# Fitting a Minibinder to a Barstar Domain

The surface covered by this binder was a short helix and the loops on either side of it, a patch mixing hydrophobic and polar side chains with two arginines. It belonged to a barstar (barnase inhibitor) domain-containing protein from *Massilia violaceinigra*.

Target sequence: MRNETLRIDLTYARSPLFVRQTVARAFGIPINQEFTWELLRDLICNLDASALPKEIVFSGWSNMEITIREEAERLSGFLQVLQKRHPDIKVSIIILD

The starting minibinder, 94 residues long: SEVVELIEEILELLKRKHPDIYERVRPILERIARRASGDNEEFAEALRQLRNIVKNSDDPDYVFDHVMWVLFFIAEELGLDKSPAVRVYDEYYQ

Computed backbone of the complex, before any changes:
Amino acid sequence: MRNETLRIDLTYARSPLFVRQTVARAFGIPINQEFTWELLRDLICNLDASALPKEIVFSGWSNMEITIREEAERLSGFLQVLQKRHPDIKVSIIILD
Amino acid sequence: SEVVELIEEILELLKRKHPDIYERVRPILERIARRASGDNEEFAEALRQLRNIVKNSDDPDYVFDHVMWVLFFIAEELGLDKSPAVRVYDEYYQ
Repeated sequence: MRNETLRIDLTYARSPLFVRQTVARAFGIPINQEFTWELLRDLICNLDASALPKEIVFSGWSNMEITIREEAERLSGFLQVLQKRHPDIKVSIIILD
Repeated sequence: SEVVELIEEILELLKRKHPDIYERVRPILERIARRASGDNEEFAEALRQLRNIVKNSDDPDYVFDHVMWVLFFIAEELGLDKSPAVRVYDEYYQ
């Protein structure tokens, strides 16, 4: 059964590995290795649409971005690949001022 | 169990290499060791990753962030109250 909304909290993400492991866990991938973005693309973007959420909502993105800007760019690239493969997935980034 | 053994090993490493972090996280890690099941491979893998980071990194903030990630992960999986871990995290960075 397809999940409607997947919520990913990045508020405490201060290291690149933390971001990757958080994403893996959110998509239900068992923590069984040190994930790379290449591996996550293979494991997540190749899933059937029925195994993917209709919407992904990020909170705490600006906290993560301030600390690890390059990793935020890599996460953005991952989301672009995901949305290219699955154009019906909506991605929302909650920004608090 | 491997989870308990890994936690004990990590605490010993933290006490030697990062005593300030050790003092901050010890009560929470000890509580988790009492509550974790012995056959949880995801916990074991997360703890093996943490052990490697504690061994190989001299950056205390990097080490602390990964200790806290593992604590948040395990607490969520066990349905435990995360408030003590959130407080430790906030106090470290304040």

The binder faced this patch with helices 3, 4 and 5. Every structure and every effect on binding came from computation, not experiment. Each trial made one or more swaps in the parent sequence, meaning the best design up to that point, and was compared with it. Target residues are labelled as such; all others are the binder's.

## 1. E42->D and F73->Y

The first trial paired E42->D in helix 3 with F73->Y in helix 4, and it scored below the parent sequence. E42 had rested against target P30 and hydrogen-bonded to the backbone of target I31, while F73 had lain along target R25. A shorter acid might not reach that backbone, but the variant could not be placed reliably, so its contacts were unknown.

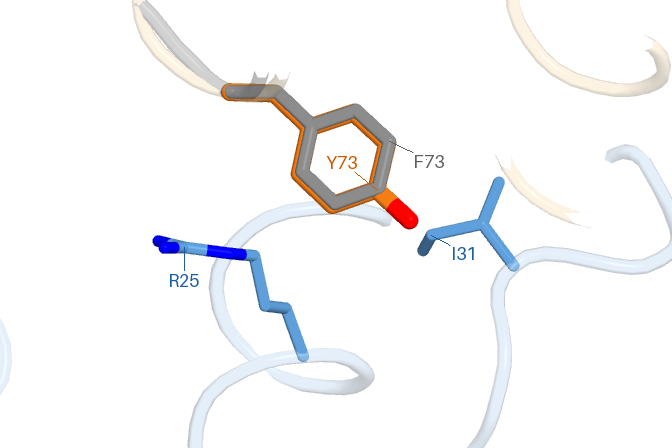
F73->Y overlaid on the parent's pose near target R25 and I31, with the old side chain gray, the new one orange and target residues blue. These views use one predicted model apiece and draw its polar contacts as dashes; the text counts only contacts that most of the models share.

## 2. E42->R, E76->Q and E77->T

Combining E42->R with the helix 4 swaps E76->Q and E77->T was predicted to weaken binding. E76 and E77 had both formed salt bridges with target R25. No dependable model emerged, though removing three acids and adding a positive charge near an arginine was plausibly a poor electrostatic match.

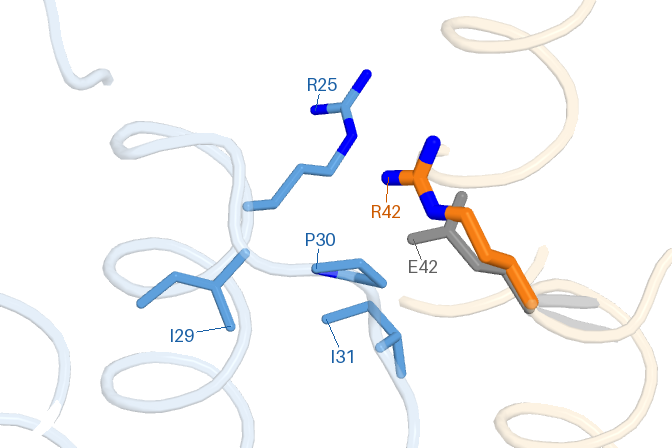
E42->R overlaid on the parent's pose, with target R25, I29, P30 and I31.

## 3. E45->W, E76->R and E77->Y

Together, E45->W, E76->R and E77->Y were predicted to be very damaging. E45, in helix 3, had leaned on target I31 and N32. The new arrangement was uncertain, but tryptophan may have crowded that loop, and R76 may have repelled target R25.

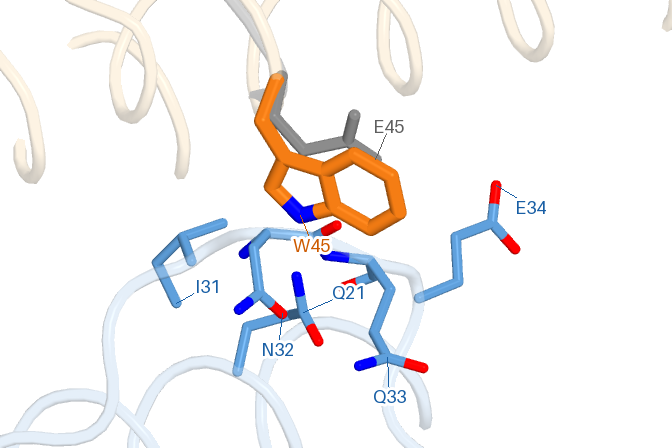
E45->W overlaid on the parent's pose, beside target I31, N32, Q33 and E34.

## 4. Y62->L and E76->N

Two swaps in helix 4, Y62->L and E76->N, were expected to hurt. Y62 had only grazed target S15, whereas E76 had paired with target R25. Losing that charge was one possible cause, but the variant's contacts could not be established.

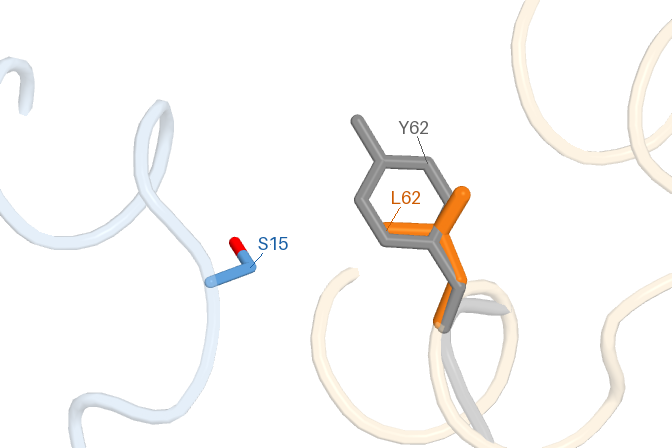
Y62->L overlaid on the parent's pose, next to target S15.

## 5. W69->L, F73->Y and D90->E

The variant carrying W69->L, F73->Y and D90->E scored below the parent sequence. From helix 4, W69 had nestled among target F18, Q21 and I31 and hydrogen-bonded to target T22. F73 had met target R25, and D90, in helix 5, had no consistent partner. Leucine probably filled less of the central space, although no trustworthy placement was found.

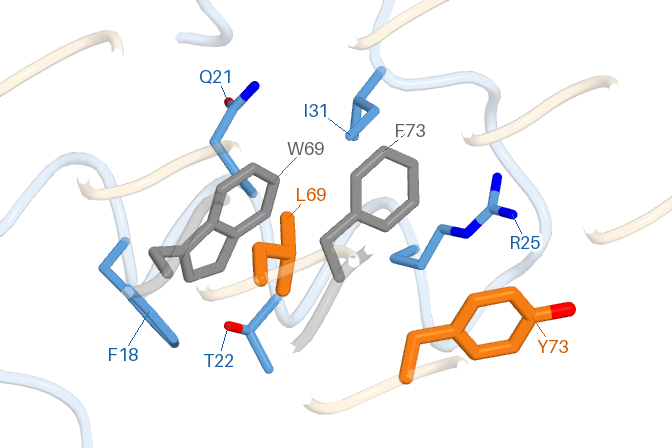
W69->L and F73->Y among target F18, Q21, T22, R25 and I31.

## 6. E45->Q, F73->L and E77->Q

E45->Q, F73->L and E77->Q were predicted to be harmless, but brought no gain and were not kept. L73 still lay against target R25, suggesting that this contact needed no aromatic ring. Q45 only brushed the target loop at P30 to N32, and Q77 lost the salt bridge to target R25. E42 picked up a bridge to that arginine, perhaps compensating.

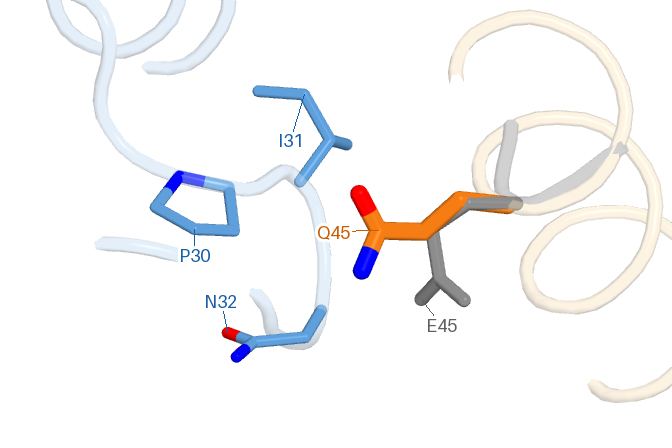
E45->Q near target P30, I31 and N32, with the old binder overlaid on the new pose.

## 7. E45->Q, W69->I and Y93->D

With E45->Q, W69->I and Y93->D, binding was predicted to weaken sharply. The complex could not be modelled with confidence. Since Q45 had appeared in a tolerated variant, the likelier causes were the loss of the central ring at 69 and of Y93, which had reached from helix 5 to target R14.

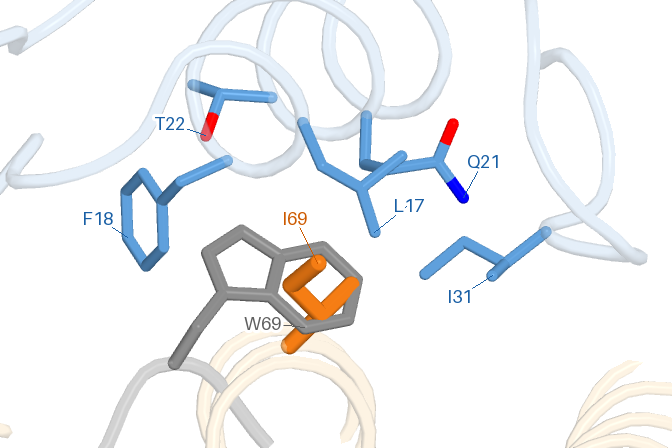
W69->I surrounded by target L17, F18, Q21, T22 and I31.

## 8. E42->M, Q49->H and W69->E

The swaps E42->M, Q49->H and W69->E were expected to hurt badly. Q49, in helix 3, had hydrogen-bonded to target Q21 and the backbone of target Q33, so all three swaps replaced hydrogen-bonding residues. The new contacts were unresolved, but burying a charge between target F18 and I31 would probably have been costly.

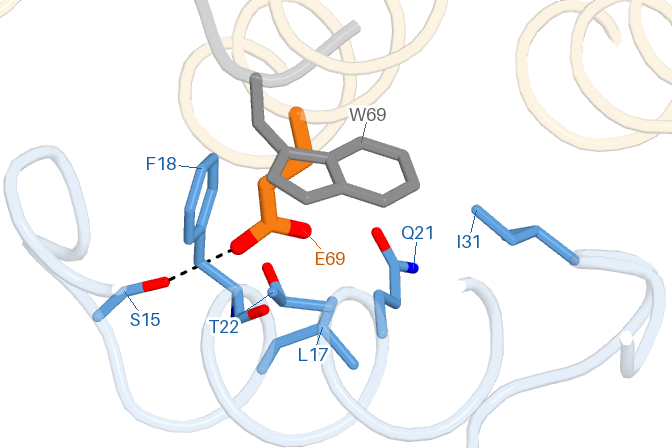
W69->E with target residues including F18, Q21, T22 and I31.

## 9. E45->I, Y62->S and F73->M

E45->I, Y62->S and F73->M were predicted to strengthen binding greatly, and all three entered the parent sequence. I45 settled against target P30 and N32, where glutamate had met target I31 and N32. S62 skimmed target L17, and M73 kept the contact with target R25, which also gained a salt bridge from E42. A hydrophobic side chain suited the proline ring, and flexible methionine could follow the arginine's hydrocarbon stem, but no single swap could be credited.

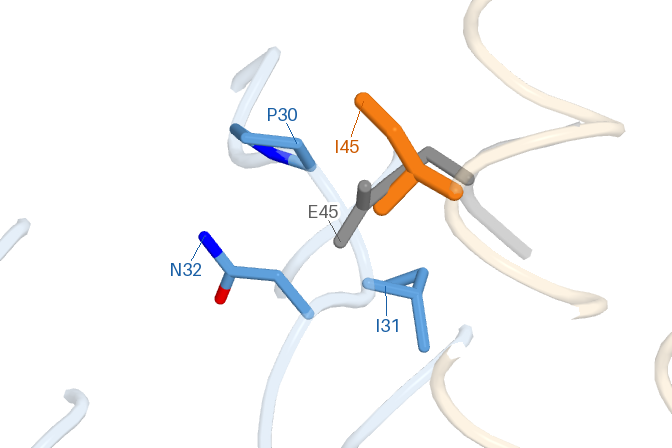
E45->I beside target P30, I31 and N32, with the old binder overlaid on the new pose.

## 10. Q49->Y and V86->K

Q49->Y in helix 3 and V86->K in helix 5 were expected to help, and both were carried forward. Y49 preserved glutamine's contacts along target I31 to Q33 and added a hydrogen bond to the backbone of target E34. K86 rested on target Y12, as valine had. The extra hydrogen bond may have contributed, though the swaps were not tested apart.

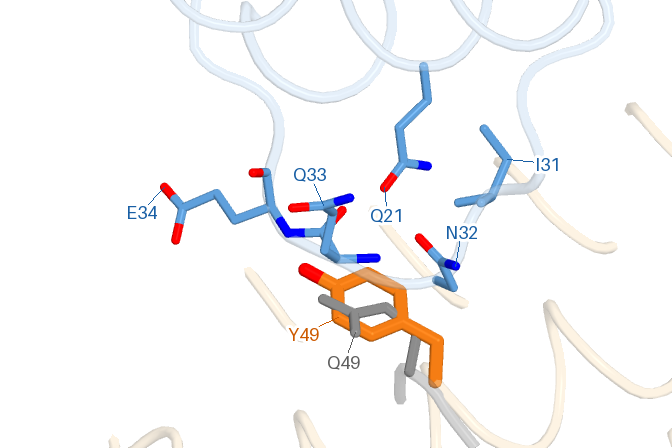
Q49->Y with target Q21, I31, N32, Q33 and E34.

## 11. D90->N

On its own, D90->N was predicted to be very harmful. Although D90 had lacked a partner in the starting design, by now it formed a salt bridge and a backbone hydrogen bond with target R14. The variant gave no reliable complex, but asparagine is nearly the same size as aspartate, which pointed to the lost charge.

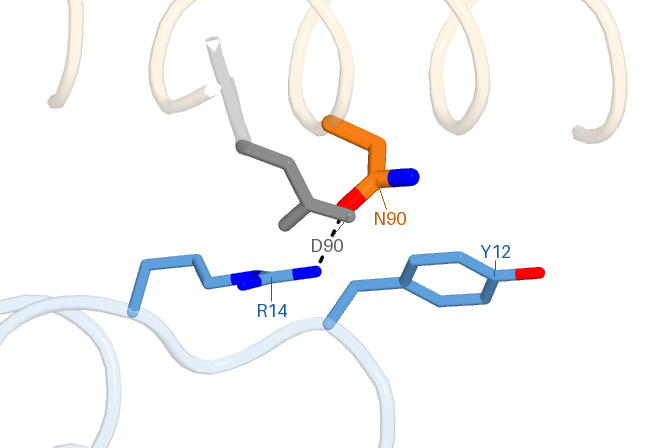
D90->N near target Y12 and R14.

## 12. Y89->S

The single helix 5 swap Y89->S scored far above the parent sequence and was adopted. Tyrosine had pressed against target R14 and F18 and hydrogen-bonded to target S15, whereas serine scarcely reached target R14. W69 gained contact with target T22, and Y93 with target S15, while some other contacts disappeared. These changes did not readily explain the gain; perhaps removing a bulky ring let the helices seat better.

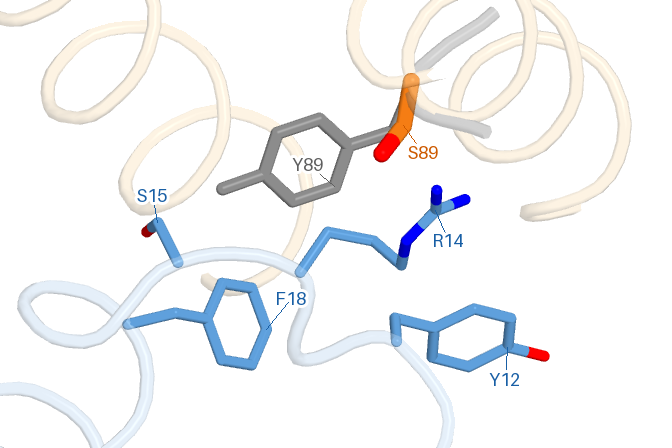
Y89->S among target Y12, R14, S15 and F18.

## 13. I45->L and F72->A

Pairing I45->L with F72->A in helix 4 was predicted to weaken binding severely. L45 held on to target P30 and N32 and added target I31. A72 still met target F18 but lost target Y12, and Y93 slipped off target S15. The missing ring between two target aromatics seemed the likelier cause, though leucine could not be cleared.

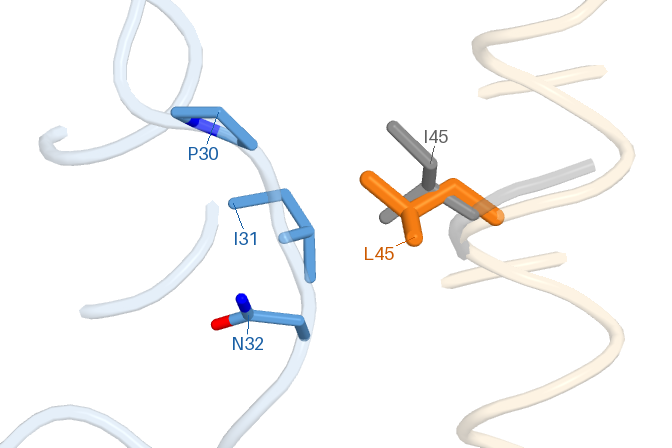
I45->L against target P30, I31 and N32.

## 14. Y49->R, M68->L and Y93->E

This trial combined Y49->R, M68->L and Y93->E, and scored far below the parent sequence. R49 stayed near target Q33 and E34 but gave up target N32 and the backbone hydrogen bond. Position 68, in helix 4, hardly touched target F18 either way. E93 lost tyrosine's contacts with target R14 and S15, so placing an acid near an arginine did not guarantee a salt bridge.

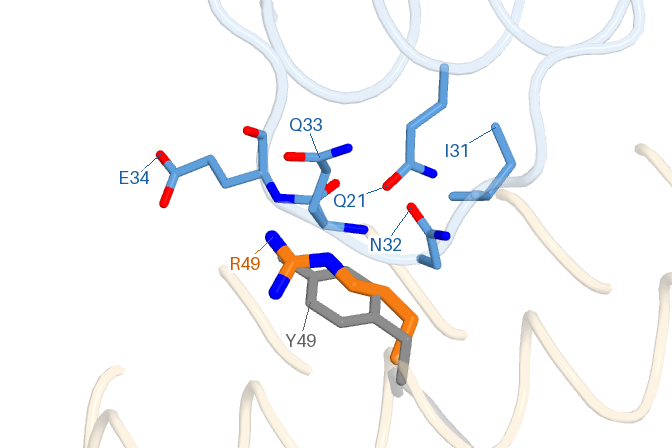
Y49->R with target Q21, I31, N32, Q33 and E34.

## 15. W69->F and M73->F

W69->F and the reversion M73->F were predicted to be tolerated, leaving the parent sequence as it was. F69 still fitted among target F18, Q21, T22 and I31, without the hydrogen bond or the contact with target R25. F73 lay on that arginine as methionine had. Aromatic packing at 69 apparently mattered more than the hydrogen bond.

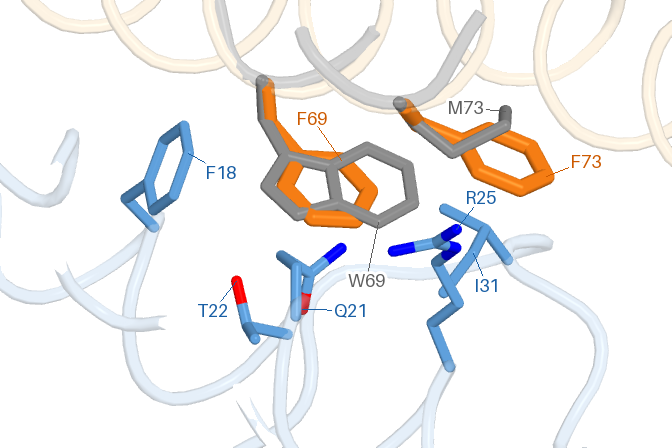
W69->F and M73->F facing target F18, Q21, T22, R25 and I31.

## 16. E8->R, W69->F and E77->D

A variant with E8->R, W69->F and E77->D scored about level with the parent sequence and was set aside. Position 8, in helix 1, made no lasting contact before or after. F69 touched the same target residues as tryptophan, and the shorter D77 retained the salt bridge to target R25, which probably explained why so little changed.

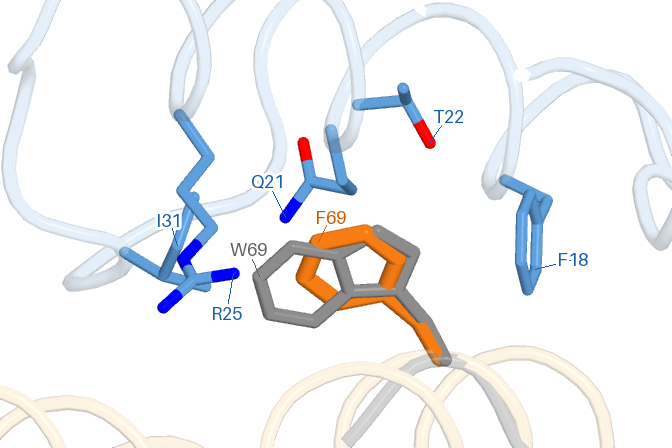
W69->F amid target F18, Q21, T22, R25 and I31.

## 17. E77->S

E77->S alone was predicted to be harmless, and was not retained. A hydrogen bond to target R25 replaced glutamate's packing and salt bridge. The charge at 77 therefore seemed dispensable, perhaps because E42 offered the arginine another acid.

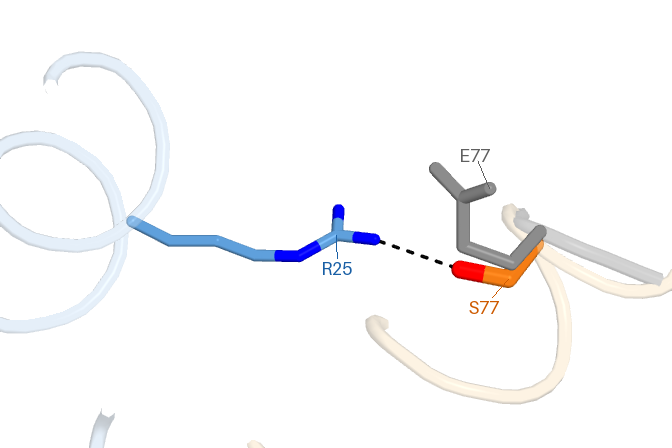
E77->S beside target R25.

## 18. A46->W, Y49->A and H66->I

A46->W and Y49->A in helix 3, with H66->I in helix 4, were predicted to be highly damaging. Where alanine had grazed target I31, W46 covered target R25 and I31, and I66 kept target L17 while adding target I31. However, A49 lost the hold on target N32 to E34, and I45 left target P30 and N32. The new contacts apparently could not make up for releasing so much of the loop.

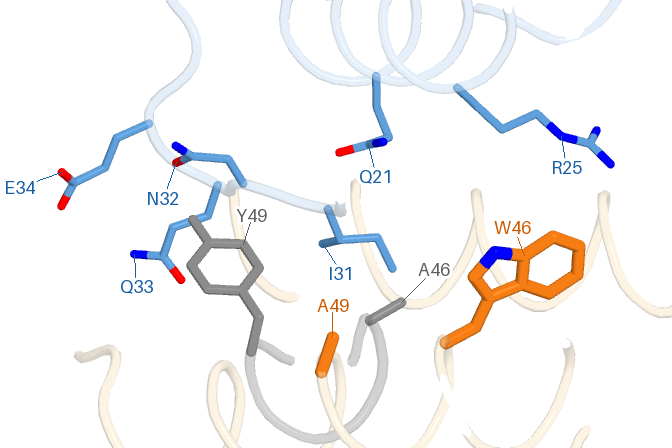
Y49->A and A46->W with target Q21, R25 and I31 to E34.

## 19. E42->T

E42->T was expected neither to help nor to hurt, so the parent sequence stood. Threonine lost the salt bridge and made only glancing contact with target R25. E77 was still present and may have been enough to balance the charge.

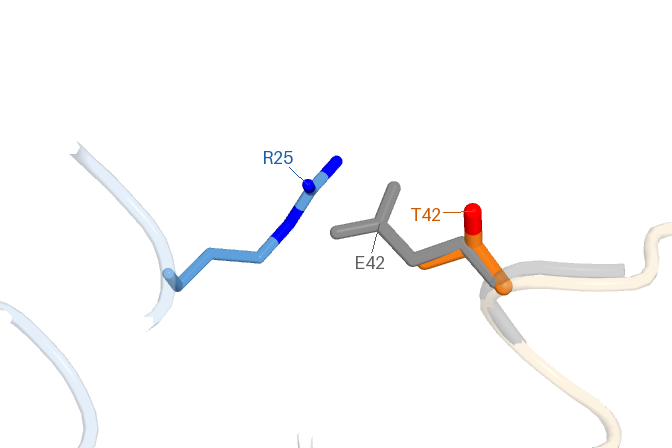
E42->T next to target R25.

## What the predictions favored

The best design came from trial 12 and scored far above the start, with a confidently modelled interface. It carried E45->I, Q49->Y, Y62->S, F73->M, V86->K and Y89->S.

Final sequence: SEVVELIEEILELLKRKHPDIYERVRPILERIARRASGDNEEFAIALRYLRNIVKNSDDPDSVFDHVMWVLFMIAEELGLDKSPAKRVSDEYYQ

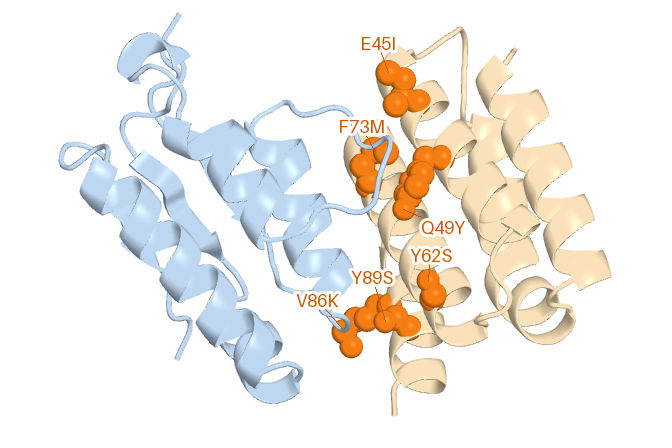
The final complex, with the target pale blue, the binder pale orange and side chains that differ from the start as orange spheres.

The clearest preferences came from single swaps in helix 5: an acid at 90 to pair with target R14, and a small serine instead of tyrosine at 89.

The other anchors were inferred from grouped swaps. At the centre, the predictions favored tryptophan or phenylalanine at 69, together with F72 against target Y12 and F18, and Y93 against target R14 and S15. Along the target loop from P30 to E34, they favored hydrophobic I45 and a tyrosine at 49 that could both pack and bond to the backbone. Beside target R25, methionine, phenylalanine and leucine each appeared acceptable at 73. Either E42 or E77 could be replaced singly, but a nearby acid looked worth keeping.

The changes to avoid, by these predictions, were neutralizing D90, putting aliphatic or acidic residues at 69, removing the rings at 49, 72 or 93, and trading several acids around target R25 for neutral and positive side chains.